# Shaping a nanobody against a bacterial acylphosphatase

The target is a bacterial acylphosphatase, a small enzyme that hydrolyzes acyl phosphates. The site spans a helix and a neighboring strand, where lysines surround a few hydrophobic side chains.

Target sequence: MNKELNLNISGRVQGVYFRVYAEKEANKLGLNGYVKNEGDGSVSIVAQGNKDKLDLFFEWAKHGPNMAYVKKIKMTLKDTKKDYKNFTIIY

Starting nanobody: QVQLQESGGGLVQAGGSLRLSCAASGHTDDISIRGWFRQAPGKEREFVGAIFTEVGSKSYADSVKDRFTISRDNAKNTVYLEMNNLKPEDTAVYYCAASESYERISSDPPNWDYWGQGTQVTVSS

The two are predicted to dock like this:
């Protein structure tokens, strides 16, 4: 049913509109959760929704926006523990 | 710990096909990606392809795109590499690997957590 995709993305991923495009993609796919920049230069994403939509979101996240360079991804996929109501950028 | 074992290597004529297998055992719950690398004599180990086992997303090196296919059987904890239309330049030791994370391939050595022992693939002209 609903699953939760957790991503930590490293590389040239901050300062390239990664979070803005992640929000756009998540909204297009009907996913809830959040995206935030981490202090170590990475971007963290939590996305919840239908498995097929999460697969599509992951395909986008592998590359990010055109100006990004994704060097490394950590990902997990699991059952949801708490429900987010929308997809937000956390500052 | 995770252990990886390759099988299916051998000698094949150019134009032929082989299927490599990589069985995983141990504590595989945190493994998110399985992949294949190869190392020809005198060359650096290079990325061949990978699969994110839970989401099914795949990536391939340009040199093997359209000829090689990665697949998985999660019930057997096994990943496969189907190699078609083999060429002499595909001759190498093929290694399977596994990791919690995917690192985009560059000229630098990959940083994957677990490695198999390797299996030889030899393509004769």
């Amino acid at each position: 049913m609903n699953k939760e995709l957790n991503l930590n993305i490293s590389g040239r991923v901050q300062g390239v509109y990664f979070r803005v495009y992640a929000e756009k993609e998540a909204n297009k796919l009907g996913l809830n959760g959040y995206v935030k920049n981490e202090g170590d230069g990475s971007v963290s994403i939590v996305a919840q929704g239908n498995k097929d939509k999460l697969d599509l979101f992951f395909e986008w996240a592998k590359h990010g926006p055109n100006m990004a360079y994704v060097k490394k991804i950590k990902m997990t996929l699991k059952d949801t523990k708490k429900d987010y109501k929308n997809f937000t950028i956390i500052y | 710990q995770v252990q990886l074992q390759e099988s299916g290597g051998g000698l094949v004529q150019a134009g032929g096909s082989l299927r490599l297998s990589c069985a995983a055992s141990g504590h595989t719950d945190d493994i998110s990606i399985r992949g294949w690398f190869r190392q020809a004599p005198g060359k650096e180990r290079e990325f061949v392809g990978a699969i994110f086992t839970e989401v099914g997303s795949k990536s391939y090196a340009d040199s093997v795109k359209d000829r090689f296919t990665i697949s998985r059987d999660n019930a057997k904890n096994t990943v496969y590499l189907e190699m078609n239309n083999l060429k002499p330049e595909d001759t190498a030791v093929y290694y399977c690997a596994a990791s919690e994370s995917y690192e985009r391939i560059s000229s630098d050595p990959p940083n994957w957590d677990y490695w198999g022992q390797g299996t030889q693939v030899t393509v004769s002209s």

Every structure and binding outcome here is a computational prediction, and none comes from an assay. Each mutant is compared with the parent, the best design up to that point. Numbering is sequential along each chain and follows no antibody scheme; residues belong to the nanobody unless marked as the target's.

## CDR3 and the target strand

What does Tyr102→Arg do, where the tyrosine in CDR3 shares a backbone hydrogen bond with target Ile73? It is expected to hurt, and the parent stays. The model cannot place the mutant reliably. Arginine offers the same backbone groups, so the side chain probably matters too.

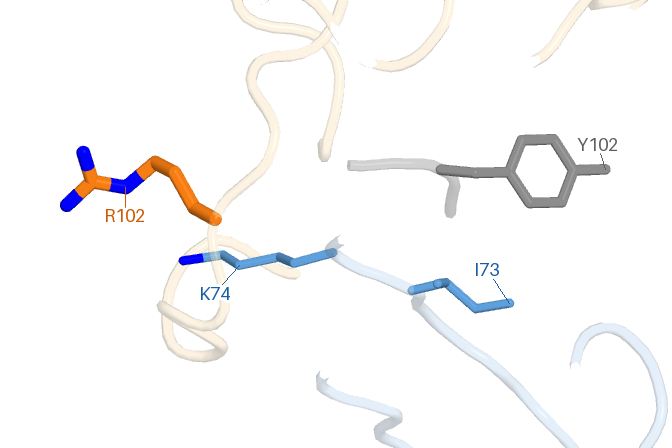
Tyr102→Arg overlaid on the parent's pose by target Ile73 and Lys74, with the old side chain gray, the new one orange and target residues blue. The close-ups each come from a single predicted structure, whose polar contacts are dashed; the text goes by what most predictions agree on, which may be fewer bonds.

How do Ser57→Ile, Ser59→Asp and Arg104→Thr fare together? Both serines hydrogen-bond to target Lys62, and Ser57 also meets target Phe58 and Glu59. Arg104 lies along target Tyr69 to Lys71 and bonds to the backbone of target Lys62, Val70 and Lys71. The mutant is less likely to bind, by the model, and is dropped. No dependable arrangement emerges; lost side-chain hydrogen bonds are a plausible cause.

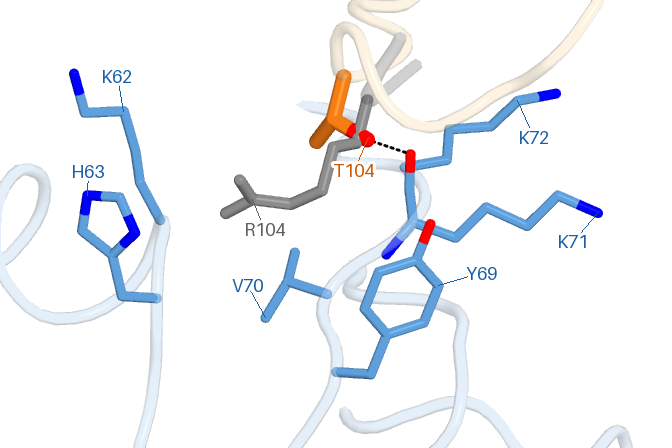
Arg104→Thr near target Lys62, Tyr69, Val70 and Lys71.

What about Ser32→Ala, Ser101→Leu and Tyr102→Phe? Ser32 touches target Met75, Ser101 touches target Lys72 and Lys74, and Tyr102 pairs with target Ile73. The combination is expected to hurt and is set aside. With its placement uncertain, contacts offer no explanation.

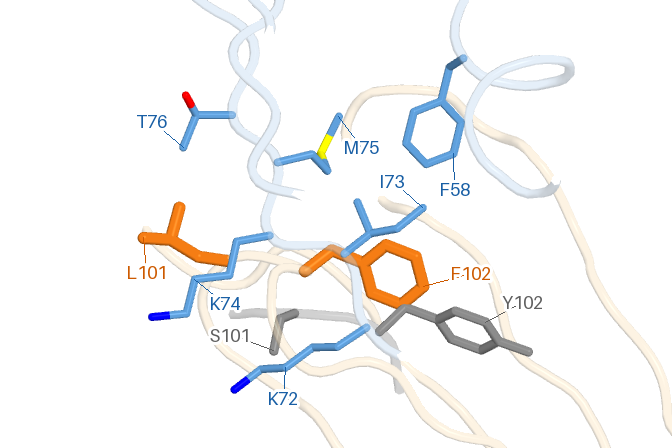
Tyr102→Phe and Ser101→Leu overlaid on the parent's pose by target Lys72, Ile73 and Lys74.

What follows from Gly56→Asn, Ser101→Leu and Tyr102→Trp? Gly56 has no regular partner, while the other two meet target Lys72 to Lys74. This mutant is more likely to bind, by the model, and becomes the parent.

Asn56 rests against target Asp55 and forms a backbone hydrogen bond with it, and Leu101 touches target Lys74. Trp102 keeps the backbone pairing and lies against target Lys62, Lys72 and Ile73. Phe52 also reaches target Lys62, although Lys58 and Ser59 lose their bonds to it. The broad indole may suit the lysines' hydrocarbon stems, but no single substitution can take the credit.

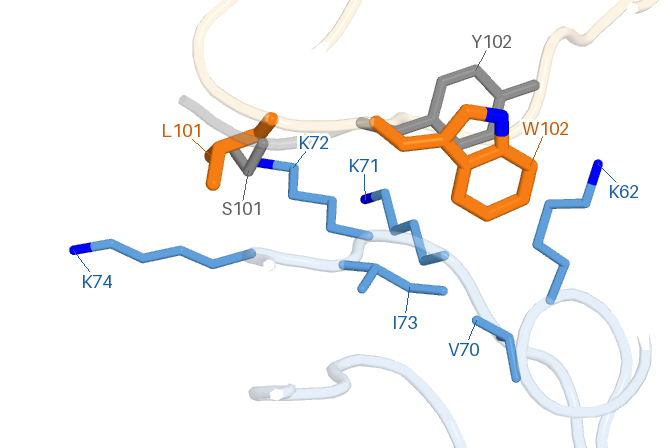
Tyr102→Trp and Ser101→Leu among target Lys62, Lys72, Ile73 and Lys74.

## CDR2 and position 104

Does Glu54→Asp matter, given that the glutamate touches target Leu77 and has a backbone hydrogen bond with target Lys51? It is expected to hurt, so glutamate stays. The shorter aspartate keeps both contacts, leaving the loss unexplained.

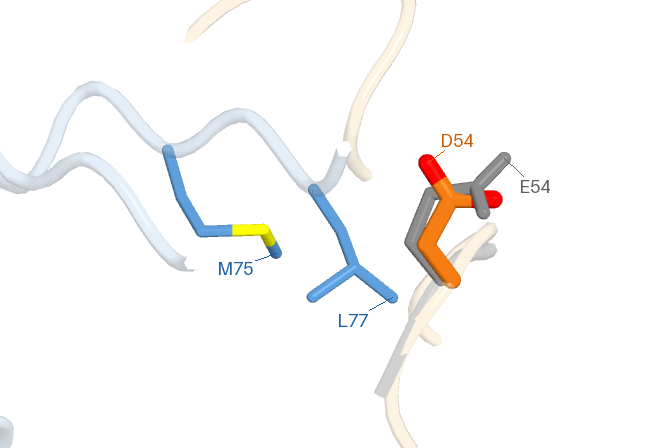
Glu54→Asp beside target Met75 and Leu77.

What happens with Ser32→Gly, Phe52→Leu and Arg104→Lys? Ser32 meets target Met75, Phe52 leans on target Phe58 and Lys62, and Arg104 bonds to the target backbone. By the model, the mutant is far less likely to bind, and the parent stands. It has no reliable placement. Leucine lacks the aromatic face and lysine the branched hydrogen-bond donor, and either loss could matter.

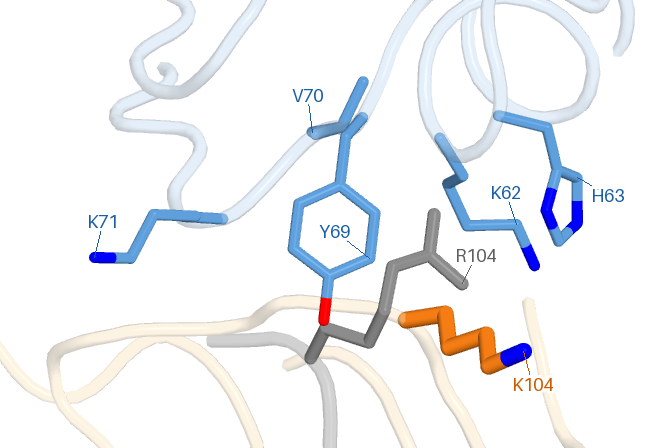
Arg104→Lys near target Lys62, Tyr69 and Val70.

And if Phe52→Leu comes with Arg104→Tyr, replacing the same partners of target Phe58 and the target backbone? The pair is expected to hurt greatly and is discarded. Again the model settles on no trustworthy complex, and the two effects cannot be separated.

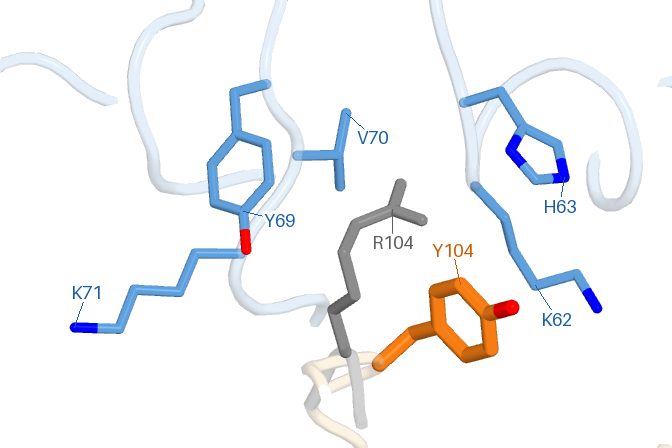
Arg104→Tyr overlaid on the parent's pose by target Lys62, Tyr69 and Val70.

What if Ser32→Gly and Arg104→Lys come with Asn56→Ser, altering the residues at target Met75, the target backbone and target Asp55? The mutant is less likely to bind, by the model, and is not kept.

Gly32 loses its contact, while Ser56 hydrogen-bonds to target Asp55. Lys104 retains the pairing with target Lys71 but loses the bonds to target Lys62 and Val70. A new salt bridge from Glu100 to target Lys74 apparently cannot compensate. The milder loss with Phe52 intact suggests that its ring matters.

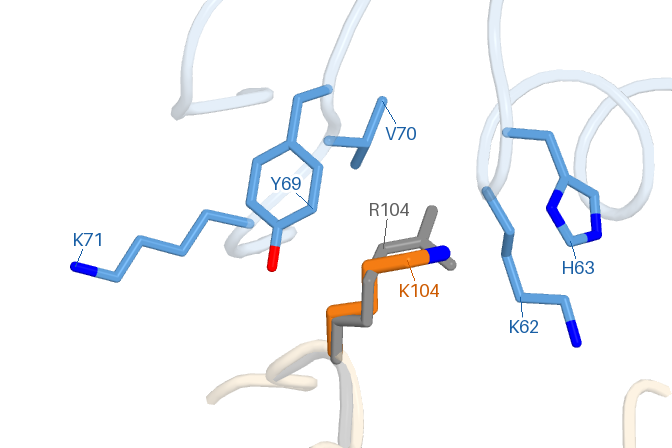
Arg104→Lys beside target Lys62, Val70 and Lys71.

## Around target Met75 and the lysines

What does Ser32→Val do to the CDR1 contact with target Met75? It is expected to help and is carried forward. Valine touches the same methionine, and Leu101 now also reaches target Lys72. A small hydrophobic group probably suits methionine better than a hydroxyl does.

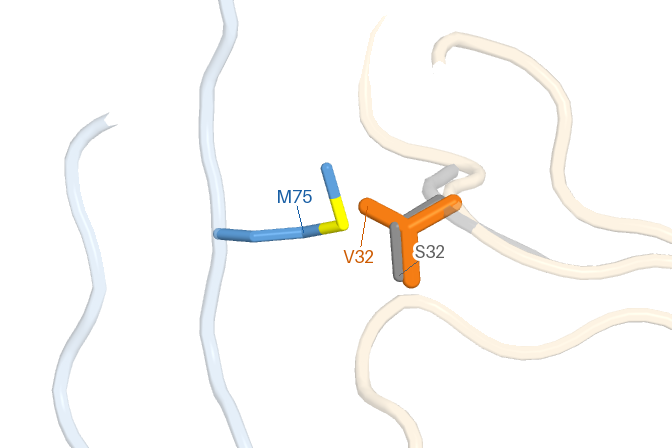
Ser32→Val beside target Met75.

How do Leu101→Phe, Trp102→Phe and Arg104→Phe fare, replacing residues that together cover target Lys62 and Tyr69 to Lys74? They are expected to hurt greatly, so the parent remains. Both backbone pairings survive, but these positions lose contact with target Lys62, Tyr69, Val70 and Lys74. Backbone pairing alone seems insufficient.

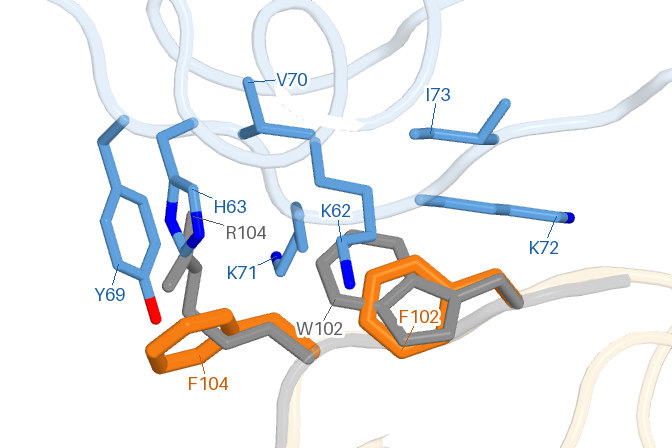
Arg104→Phe and Trp102→Phe by target Lys62 and Tyr69 to Ile73.

What comes of Ser57→Asn with Leu101→Gly? Ser57 hydrogen-bonds to target Glu59 and Lys62, and Leu101 touches target Lys72 and Lys74. The model makes this mutant far less likely to bind, and it is dropped. Its position on the target is uncertain. Asparagine may not fit the serine's spot, or glycine may loosen CDR3.

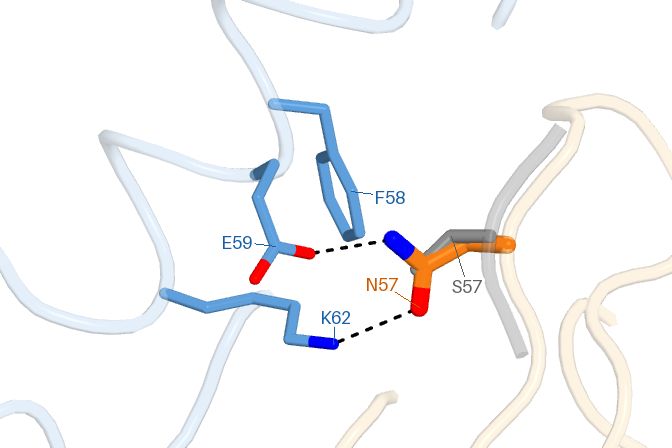
Ser57→Asn near target Phe58, Glu59 and Lys62.

What about Asp29→Ser, Leu101→Tyr and Glu103→Asp? Asp29 has no lasting contact, Leu101 meets target Lys72 and Lys74, and Glu103 meets target Lys72. The set is expected to help and gives the next parent. Asp103 keeps its contact and adds a salt bridge to target Lys71, Tyr101 touches target Lys74, and Ser29 remains unengaged. The charge pair is a plausible contributor, though it is not tested alone.

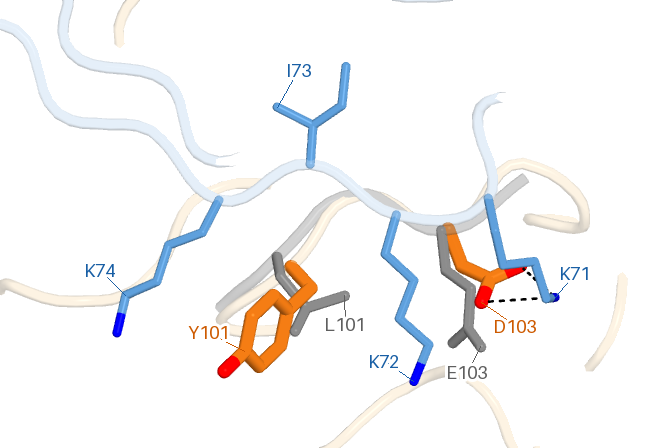
Leu101→Tyr and Glu103→Asp along target Lys71 to Lys74.

## The rim of the interface

Do Asp30→Ser and Pro110→Glu matter, when neither original residue consistently touches the target? The mutant is more likely to bind, by the model, and both substitutions are kept. Neither new residue makes a steady contact, and Tyr101 loses touch with target Lys74, so contacts do not explain the gain.

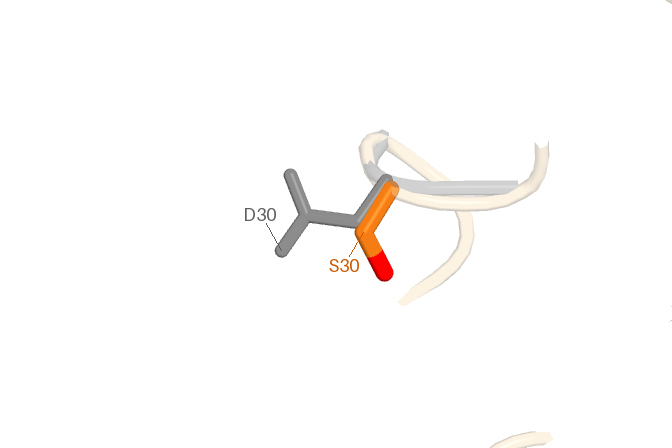
Asp30→Ser, with no target residue close enough to draw.

What does Glu100→Asp do, where the glutamate only grazes target Lys74? It is expected to make little difference, and the parent stays. Aspartate grazes the same lysine, suggesting that length matters little here.

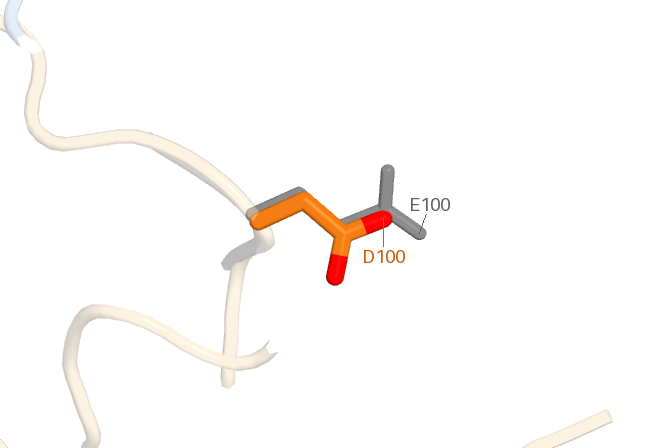
Glu100→Asp, with no target residue near enough to show.

## The hydrophobic patch and the helix

How do Phe52→Trp, Glu54→Trp and Ile105→Leu fare? Phe52 touches target Phe58, Glu54 meets target Lys51 and Leu77, and Ile105 brushes target Tyr69. Together they are expected to hurt and are not kept. Trp52 adds contacts with target Ile73 and Met75, Trp54 adds target Met75 and Thr76, and Leu105 has no steady partner. The wider coverage may come at the cost of crowding or a useful negative charge.

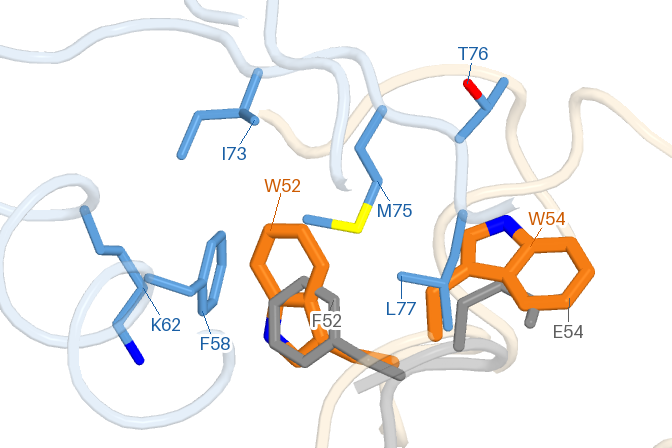
Glu54→Trp and Phe52→Trp by target Phe58, Ile73, Met75 and Leu77.

What happens with Val32→Leu and Asn56→Gly, at the contacts with target Met75 and Asp55? The mutant is far less likely to bind, by the model, and the parent holds. Leu32 still touches target Met75, but Gly56 loses its partner. Val55 shifts from target Met75 to target Asp55, and Ser57 loses its bond to target Lys62. Either substitution could be unsettling CDR2.

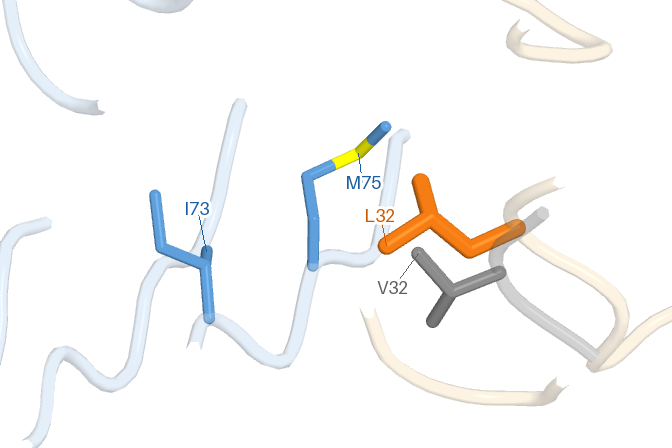
Val32→Leu beside target Ile73 and Met75.

## The whole interface

The best design is the parent that emerges with Asp30→Ser and Pro110→Glu. It also carries Asp29→Ser, Ser32→Val, Gly56→Asn, Ser101→Tyr, Tyr102→Trp and Glu103→Asp, and is predicted to be far more likely to bind than the starting nanobody.

Final sequence: QVQLQESGGGLVQAGGSLRLSCAASGHTSSIVIRGWFRQAPGKEREFVGAIFTEVNSKSYADSVKDRFTISRDNAKNTVYLEMNNLKPEDTAVYYCAASEYWDRISSDPENWDYWGQGTQVTVSS

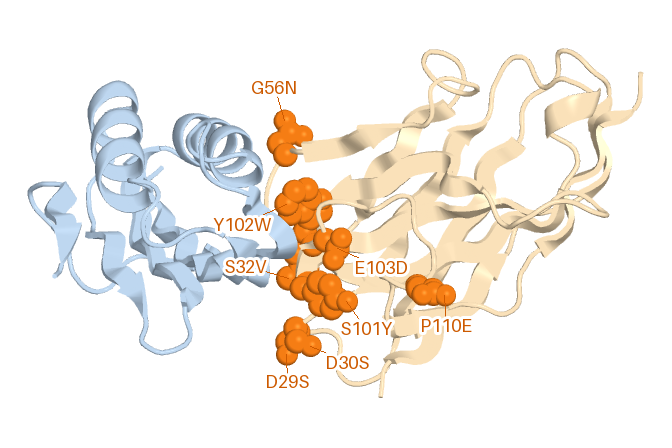
The final complex, with the target pale blue, the nanobody pale orange and side chains that differ from the start as orange spheres.

What does this target want from a binder? Along the strand, the predictions favor backbone pairing from positions 102 and 104 to target Ile73 and Lys71. The favored side chains there are a broad tryptophan at 102, an arginine at 104 that donates hydrogen bonds to the target backbone, and an aspartate at 103 facing target Lys71.

Over target Phe58 and Met75, they favor moderately sized hydrophobic residues: Val32, Phe52 and Val55. Along the helix, they favor the polar Glu54, Asn56 and Ser57.

They disfavor arginine at 102 and aspartate at 54. On the weaker evidence of combined substitutions, they also disfavor replacing Arg104, Phe52 or Ser57, putting glycine at contact positions, and adding bulk over the hydrophobic patch.